Designing a minibinder against a DUF1990 protein

The target is a DUF1990 domain-containing protein from Mycobacteroides.

Target sequence: MRPRALTYGPAGATCPGQHGWPATPSDLRRFEQTICLGRGDDIWRTAAHAVLHWEVKRRSGFRVAPDRPVSEGAEFLISFGWGRLAVHEPVRIVAVAATDTRRGFAYGTLPGHPVSGEEAFIVHRDDDGTVFLTLRSLTQPAPSGFWRTMFPALLLAQKVFRRRYLKSLLP

Starting binder sequence: SDDDDAETRARLQAATFLFRVARLAQRDEDDDEDDDSEESRRNRRFLRRIRRAIRRALRAMRRRYGDDDEVRRLLDRLLRQ

In silico complex, binder last:
């Protein structure tokens, strides 16, 4: 059985392991924002663990299955809502950053996801011990079907959730 | 048919999702302490209109698809919020 293809490319374009990331293809909407989480080893250790355990999404109202930390190539189902009316967002981890100064990951969308693209959540610290959370995303409409027609509304939803993501790891 | 059921499910999923998102957006406008700025009042009025429109769509879907007990219960739960 061949695994499902990502609905976008190139995989890993949000470059969670790097301070900067190259200009994206013009047909994908690019987003990046950083906030300060605080300073010190306790904040670093707590945030680094939380980001790799999906807490950005979970604290923002999503469920993520299975309940395990990210690992490269692993597939997850992100869900919002109840029962048969829940929205499902199937994803695959396309990159993991795990250095002394960066802990994070990027996931890419699989078929069935309401949009197409990649999103990264990155906890990082600088030389003076200040800890940050950075979001990066690349977004385009779903490849086909009903969800593609909903893209303008889904962009609004994305802005609402980004506000929650940025605040999700604040102590 | 099965294809019609799948499309119906996606429409219901989208409507319920967007209703909840609009509530979150309204909450954000209420929490920002925007103080009566004209822009903020305009944003709050807009979100209320969007929420009413989505609520009307959910009621129509409840009337149309409420024969399915799970769909009915889920929509009733959402509409009570």
């Amino acid at each position: 059985m061949r695994p499902r293809a990502l609905t976008y490319g190139p995989a890993g374009a949000t470059c969670p392991g790097q301070h900067g990331w190259p200009a994206t293809p013009s047909d994908l909407r690019r987003f990046e924002q950083t906030i300060c989480l605080g300073r010190g080893d306790d904040i670093w250790r707590t945030a680094a663990h939380a980001v790799l355990h999906w807490e950005v999404k979970r604290r923002s109202g999503f469920r993520v299955a299975p309940d395990r930390p990210v690992s490269e190539g692993a597939e997850f189902l992100i869900s919002f809502g109840w029962g048969r009316l829940a929205v499902h967002e199937p994803v695959r981890i396309v990159a993991v950053a795990a250095t002394d100064t960066r802990r994070g990951f990027a996931y890419g969308t699989l078929p069935g996801h309401p949009v197409s693209g990649e999103e990264a959540f990155i906890v990082h610290r600088d030389d003076d011990g200040t800890v940050f959370l950075t979001l990066r995303s690349l977004t385009q409409p779903a490849p086909s079907g009903f969800w593609r027609t909903m893209f303008p509304a889904l962009l609004l939803a994305q802005k609402v959730f980004r506000r929650r993501y940025l605040k999700s790891l604040l102590p | 048919s099965d294809d019609d059921d799948a499309e119906t499910r996606a429409r219901l999923q989208a409507a319920t999702f967007l209703f909840r998102v609009a509530r979150l957006a309204q909450r954000d406008e209420d929490d920002d302490e925007d103080d009566d700025s004209e822009e903020s009042r305009r944003n709050r009025r807009f979100l209320r209109r969007i929420r009413r429109a989505i609520r009307r769509a959910l009621r129509a879907m409840r009337r149309r698809y409420g024969d399915d007990d799970e769909v009915r219960r889920l929509l009733d739960r959402l509409l009570r919020q």

All structures and binding outcomes here are computed predictions, not measurements.

1. The first candidate, Arg11Leu + Leu24Tyr, is predicted to bind less strongly than the template, the best design so far and for now the starting sequence. Both substitutions sit in binder helix 1. Leu11 rests against target Phe146 as arginine does, while Tyr24 keeps the target's Val160, Phe161 and Arg164 and adds Phe80. These contacts do not explain the loss.

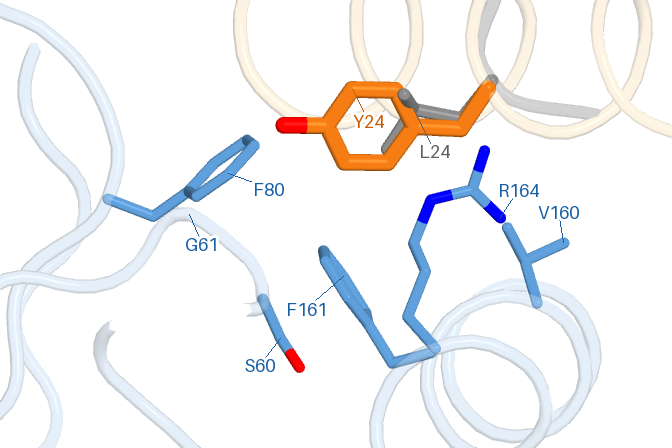
Leu24Tyr, with the old side chain in gray, the new one in orange, and target residues including Phe80, Val160, Phe161 and Arg164 in blue. Each close-up shows one of several predicted models, with close polar atoms joined by dashes; only those that persist from model to model count as bonds in the text.

2. Carrying Arg11Met + Arg20Met, the binder is expected to bind like the template, which stays in place. Met11 still meets target Phe146, and Met20 keeps target Phe80 while trading Trp82 for Gly81. Neither arginine forms a salt bridge with the target, so methionine may adequately replace their nonpolar stems.

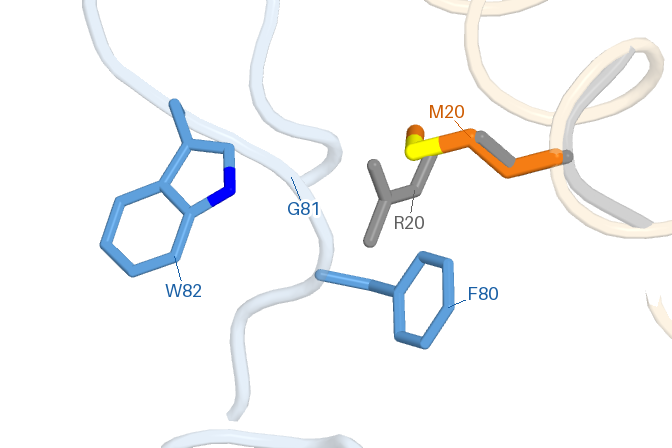
Arg20Met beside target Phe80, Gly81 and Trp82.

3. When it comes to Phe17Met + Glu70Asp, predicted binding gets worse. Binder Phe17 fills a hydrophobic patch made of target Phe80, Val87, Leu154, Ala157 and Phe161, and methionine misses Ala157 and Phe161. In binder helix 3, the shorter Asp70 keeps the salt bridge to target Arg84 but loses the hydrogen bond to its backbone. Either loss could matter.

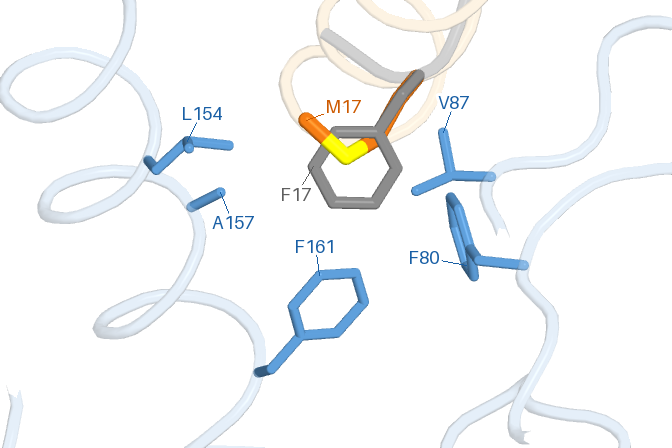
Phe17Met among target Phe80, Val87, Leu154, Ala157 and Phe161.

4. For Arg11Gln + Arg77Phe, the computed verdict is an impaired binder. Gln11 stays against target Phe146. In binder helix 3, Arg77 lies against target Trp82, whereas Phe77 finds no lasting partner. Arginine pairs well with aromatic rings, and losing that pairing may be the cost.

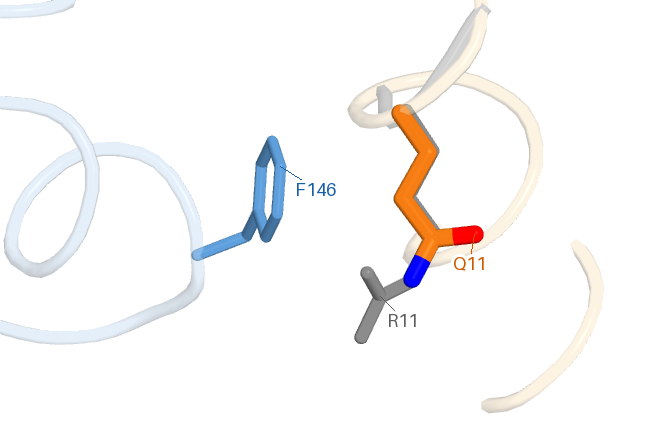
Arg11Gln next to target Phe146.

5. The predicted outcome of Phe17Tyr + Leu78Ile is no real change in binding, so neither substitution is kept. Tyr17 reaches the same hydrophobic target residues as phenylalanine, suggesting that either ring suits the patch. Binder position 78, in helix 3, makes no stable contact with the target before or after.

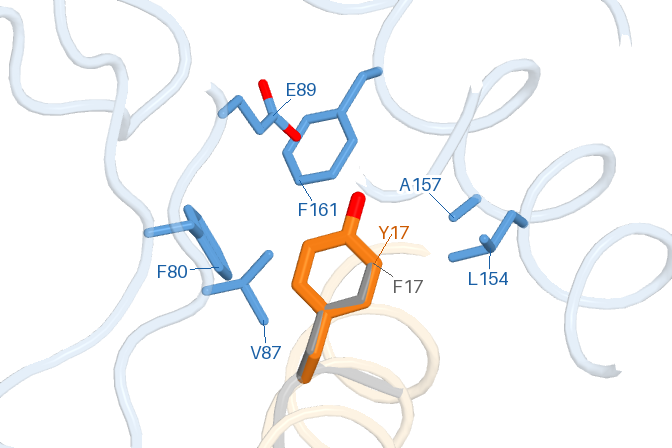
Phe17Tyr with target Phe80, Val87, Glu89, Leu154, Ala157 and Phe161.

6. Compared with the template, Arg20Met + Val21Met produces looser modelled binding. Met20 adds target Gly81, and Met21 keeps valine's partners, target Ala157, Val160 and Phe161. Nearby contacts shuffle: binder Leu24 gains target Phe80 but loses Val160 and its backbone hydrogen bond to Arg164. Since candidate 2 tolerates Met20, crowding by the longer Met21 is plausible, though not tested alone.

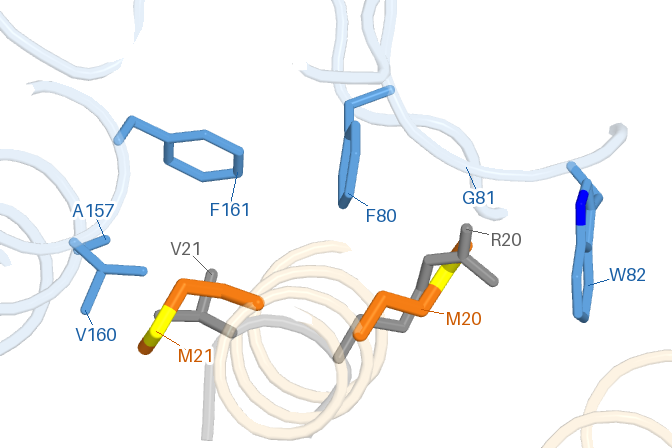
Arg20Met + Val21Met facing target Phe80, Gly81, Trp82, Ala157, Val160 and Phe161.

7. The Leu12Phe + Glu70Met candidate is predicted to bind less strongly than the template. Phe12, in binder helix 1, retains the contact with target Leu85. Uncharged Met70 gives up both the salt bridge and the hydrogen bond to target Arg84, a likely source of the decline. Binder Leu75 also parts from target Leu85.

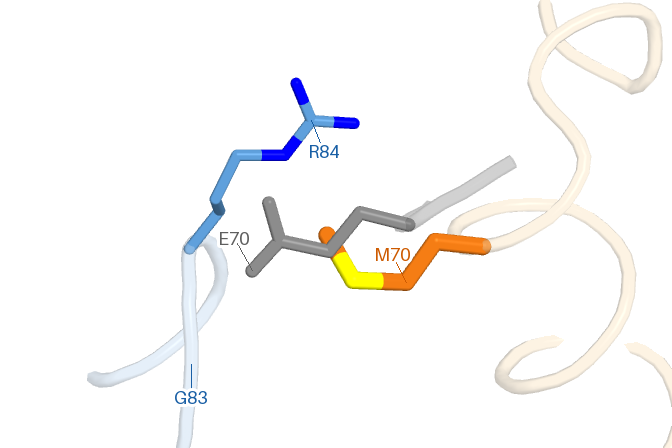
Glu70Met near target Gly83 and Arg84.

8. Carrying Leu24Met + Gln81Leu, the binder is expected to bind better, and it becomes the template. Met24 keeps the target's Val160, Phe161 and Arg164, though without the backbone hydrogen bond. At the binder's C-terminus, Leu81 just grazes target Trp82, where glutamine has no lasting contact. A flexible methionine or an extra nonpolar touch might help, but the contacts offer no clear explanation.

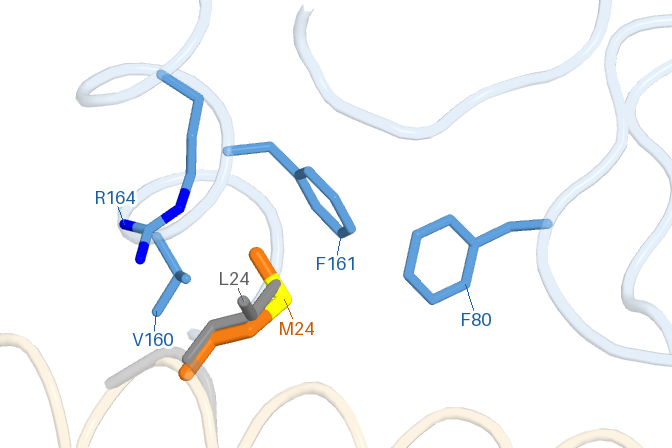
Leu24Met with target Phe80, Val160, Phe161 and Arg164.

9. With Met24Leu + Glu70Ala, predicted binding gets far worse. The restored Leu24 regains its backbone hydrogen bond to target Arg164. Ala70 hardly reaches target Arg84, forming neither of glutamate's polar bonds, and binder Thr16 lets go of target Leu85. Losing the acid probably hurts, although the reversion may contribute.

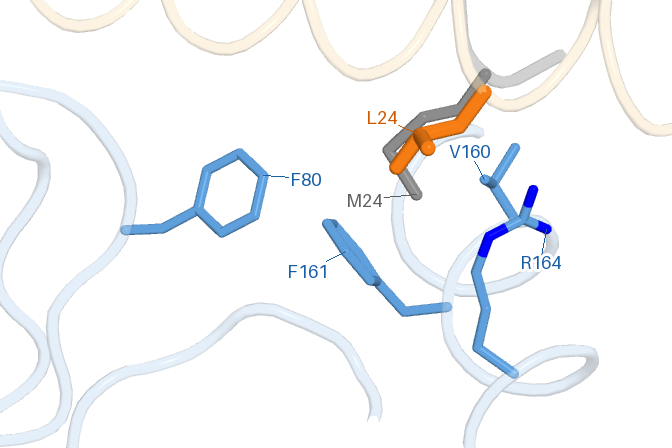
Met24Leu beside target Phe80, Val160, Phe161 and Arg164.

10. For Asp68Tyr + Arg77Ile, the computed verdict is weaker binding. Asp68, in the loop before binder helix 3, forms a salt bridge with target Arg84, which tyrosine only brushes. Ile77 loses target Trp82, as does binder Arg20. Together the substitutions appear to loosen the hold on this target loop.

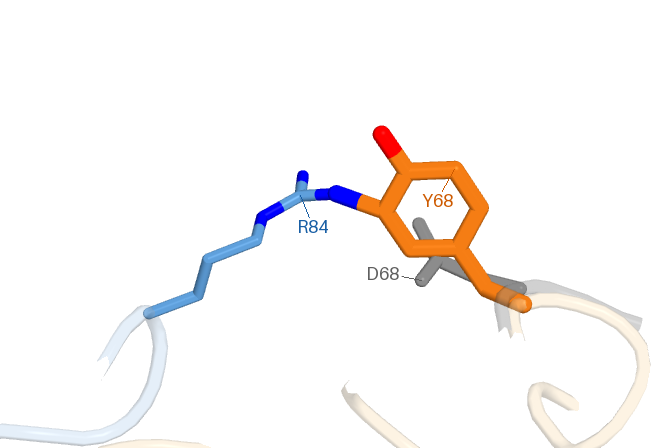
Asp68Tyr next to target Arg84.

11. The predicted outcome of Phe17Met + Arg77Ile is a loss of binding strength. Met17 keeps target Phe80 and Val87 but no longer spans across to Leu154, Ala157 and Phe161. Target Trp82 loses binder positions 20, 74 and 77. A new contact between binder Ala10 and target Trp147 apparently cannot offset the thinner packing.

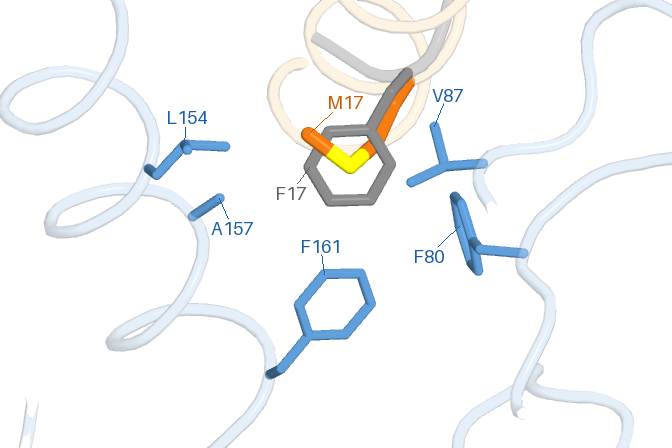
Phe17Met with target Phe80, Val87, Leu154, Ala157 and Phe161.

12. Against the template, Arg20Ile + Glu70Asp produces looser modelled binding. Ile20 preserves the contacts with target Phe80 and Trp82. Asp70 still touches target Arg84 but makes neither the salt bridge nor the hydrogen bond. As in candidate 3, this suggests that glutamate's reach matters along with its charge.

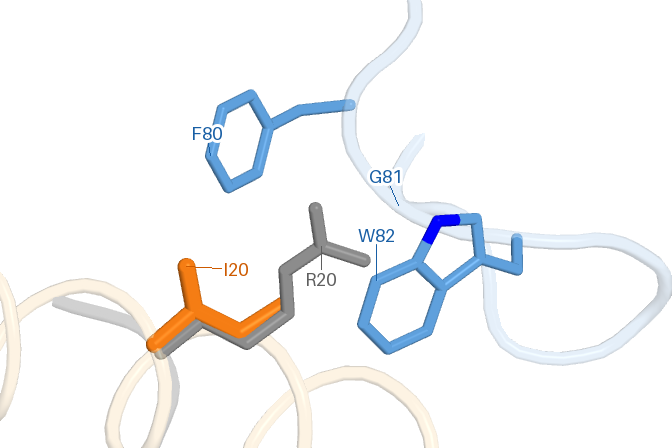
Arg20Ile beside target Phe80, Gly81 and Trp82.

13. The Arg11Val + Met24Leu candidate is predicted to bind far more strongly, and it becomes the template. Val11 replaces a long, charged side chain with a compact, nonpolar one against target Phe146. Leu24 trades target Val160 for Phe80, and binder Ala25 picks up Val160. Binder helix 2 joins in, with Phe46 on target Lys159 and Leu47 on target Arg163, while binder Thr16 leaves target Leu85. The binder seems to settle differently, an effect that cannot be assigned to either substitution alone.

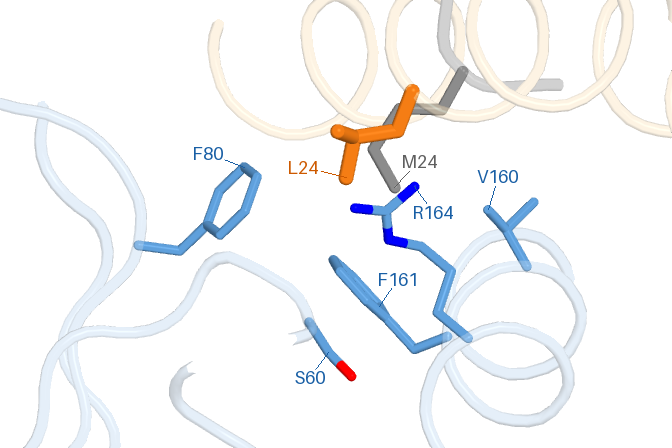
Met24Leu among target Ser60, Phe80, Val160, Phe161 and Arg164.

14. Carrying Glu7Leu + Arg9Leu, the binder is expected to bind worse than the template. Early in helix 1, Leu7 gains a contact with target Phe146. Leu9, however, cannot make arginine's hydrogen bond to the backbone of target Arg84 and only skims that loop. Binder Phe46 also loses target Lys159, so the added hydrophobic contact may come at the expense of the wider fit.

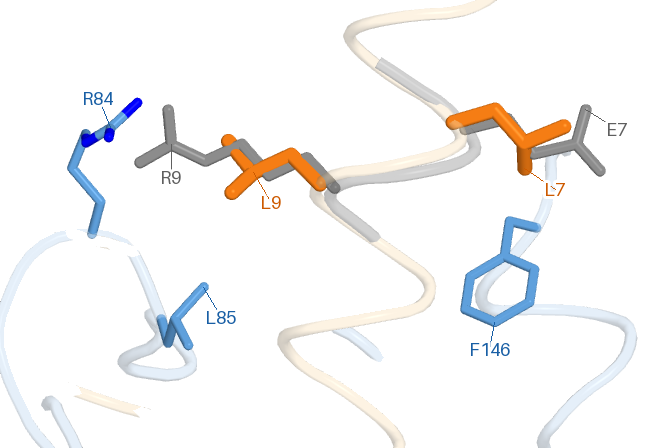
Glu7Leu + Arg9Leu with target Arg84, Leu85 and Phe146.

15. When it comes to Val11Phe + Ile50Ala, predicted binding gets far worse. Phe11 still meets target Phe146, but Ala50, in binder helix 2, loses isoleucine's contact with target Leu156. Binder Phe46 leaves target Lys159, and binder Leu24 returns from target Phe80 to Val160. Extra bulk at position 11, too little at 50, or both may undo the template's fit.

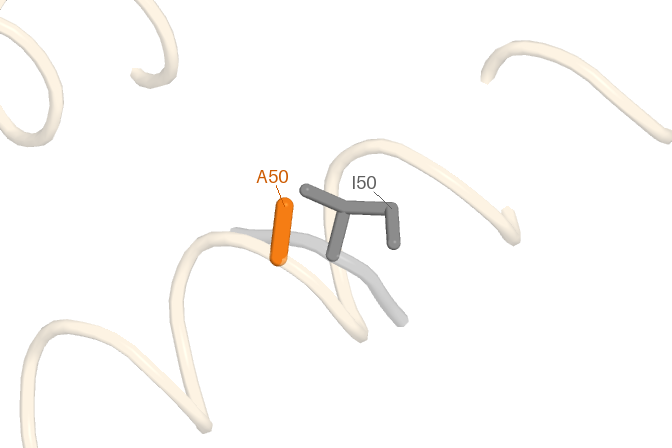
Ile50Ala, with the old binder laid onto the new pose and no target residue close enough to draw.

16. For Phe46Ile + Ala53Val, the computed verdict is a severely impaired binder. Ile46 loses target Lys159 and only grazes Leu156, while binder Val53 and its neighbour Ile54 both come away from Leu156. This face of helix 2 may need the ring's reach at 46, a small residue at 53, or both.

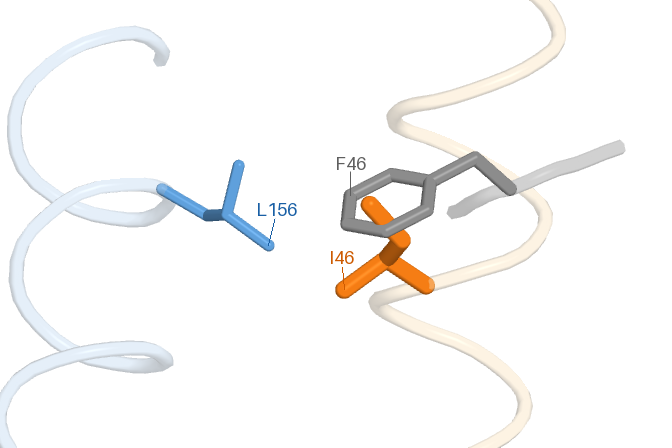
Phe46Ile near target Leu156, with the old binder laid onto the new pose.

17. The predicted outcome of Arg20Trp + Leu24Glu is weaker binding. Trp20 keeps target Phe80 and adds Phe161. Glu24 forms a salt bridge with target Arg164 but abandons leucine's contacts with Phe80 and Phe161. A charge is probably a poor exchange for nonpolar packing here, although the bulky tryptophan may share the blame.

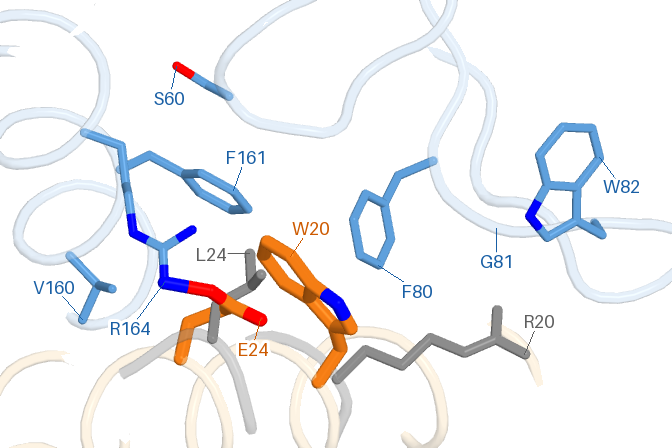
Arg20Trp + Leu24Glu with target residues including Phe80, Trp82, Val160, Phe161 and Arg164.

The best design overall is candidate 13, which has a confidently modelled interface and is predicted to bind far better than the start. Because position 24 returns to leucine, its net substitutions are Arg11Val + Gln81Leu.

Final binder sequence: SDDDDAETRAVLQAATFLFRVARLAQRDEDDDEDDDSEESRRNRRFLRRIRRAIRRALRAMRRRYGDDDEVRRLLDRLLRL

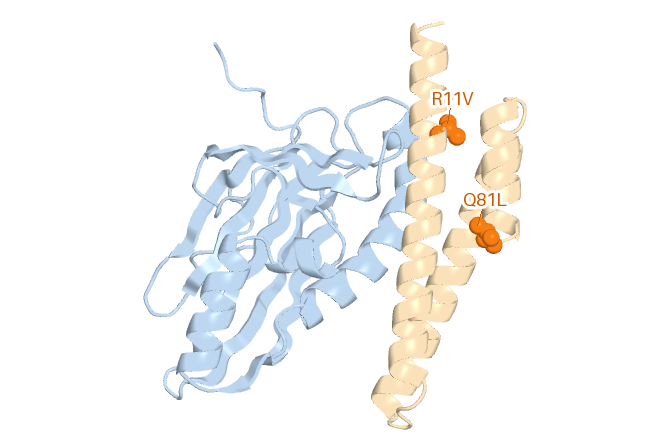
The whole final complex, with the target in pale blue, the binder in pale orange and the side chains that differ from the start as orange spheres.

The predictions favor a nonpolar face on binder helix 1, though with substitutions always paired, each position's preference is an inference. An aromatic ring at 17, phenylalanine or tyrosine, spans the patch between target Phe80 and Phe161, with binder Val21 and Leu24 alongside. Compact binder residues Ala10, Val11 and Ala14 sit against target Phe146.

On binder helix 2, the favored arrangement puts Phe46 against target Lys159, and Ile50, Ala53 and Ile54 around target Leu156. The target's Arg84 calls for polar partners: glutamate at binder position 70 for its charge and arginine at 9 for its backbone. Binder Asp68 and Arg77 also look worth keeping, although their contacts belong to the earlier templates.

The predictions disfavor removing the ring at binder position 17, shortening or neutralizing Glu70, lengthening Val21, placing tyrosine or glutamate at 24, and disturbing helix 2 where it meets the target. Extra hydrophobic bulk is no dependable gain, especially where it replaces a salt bridge or hydrogen bond.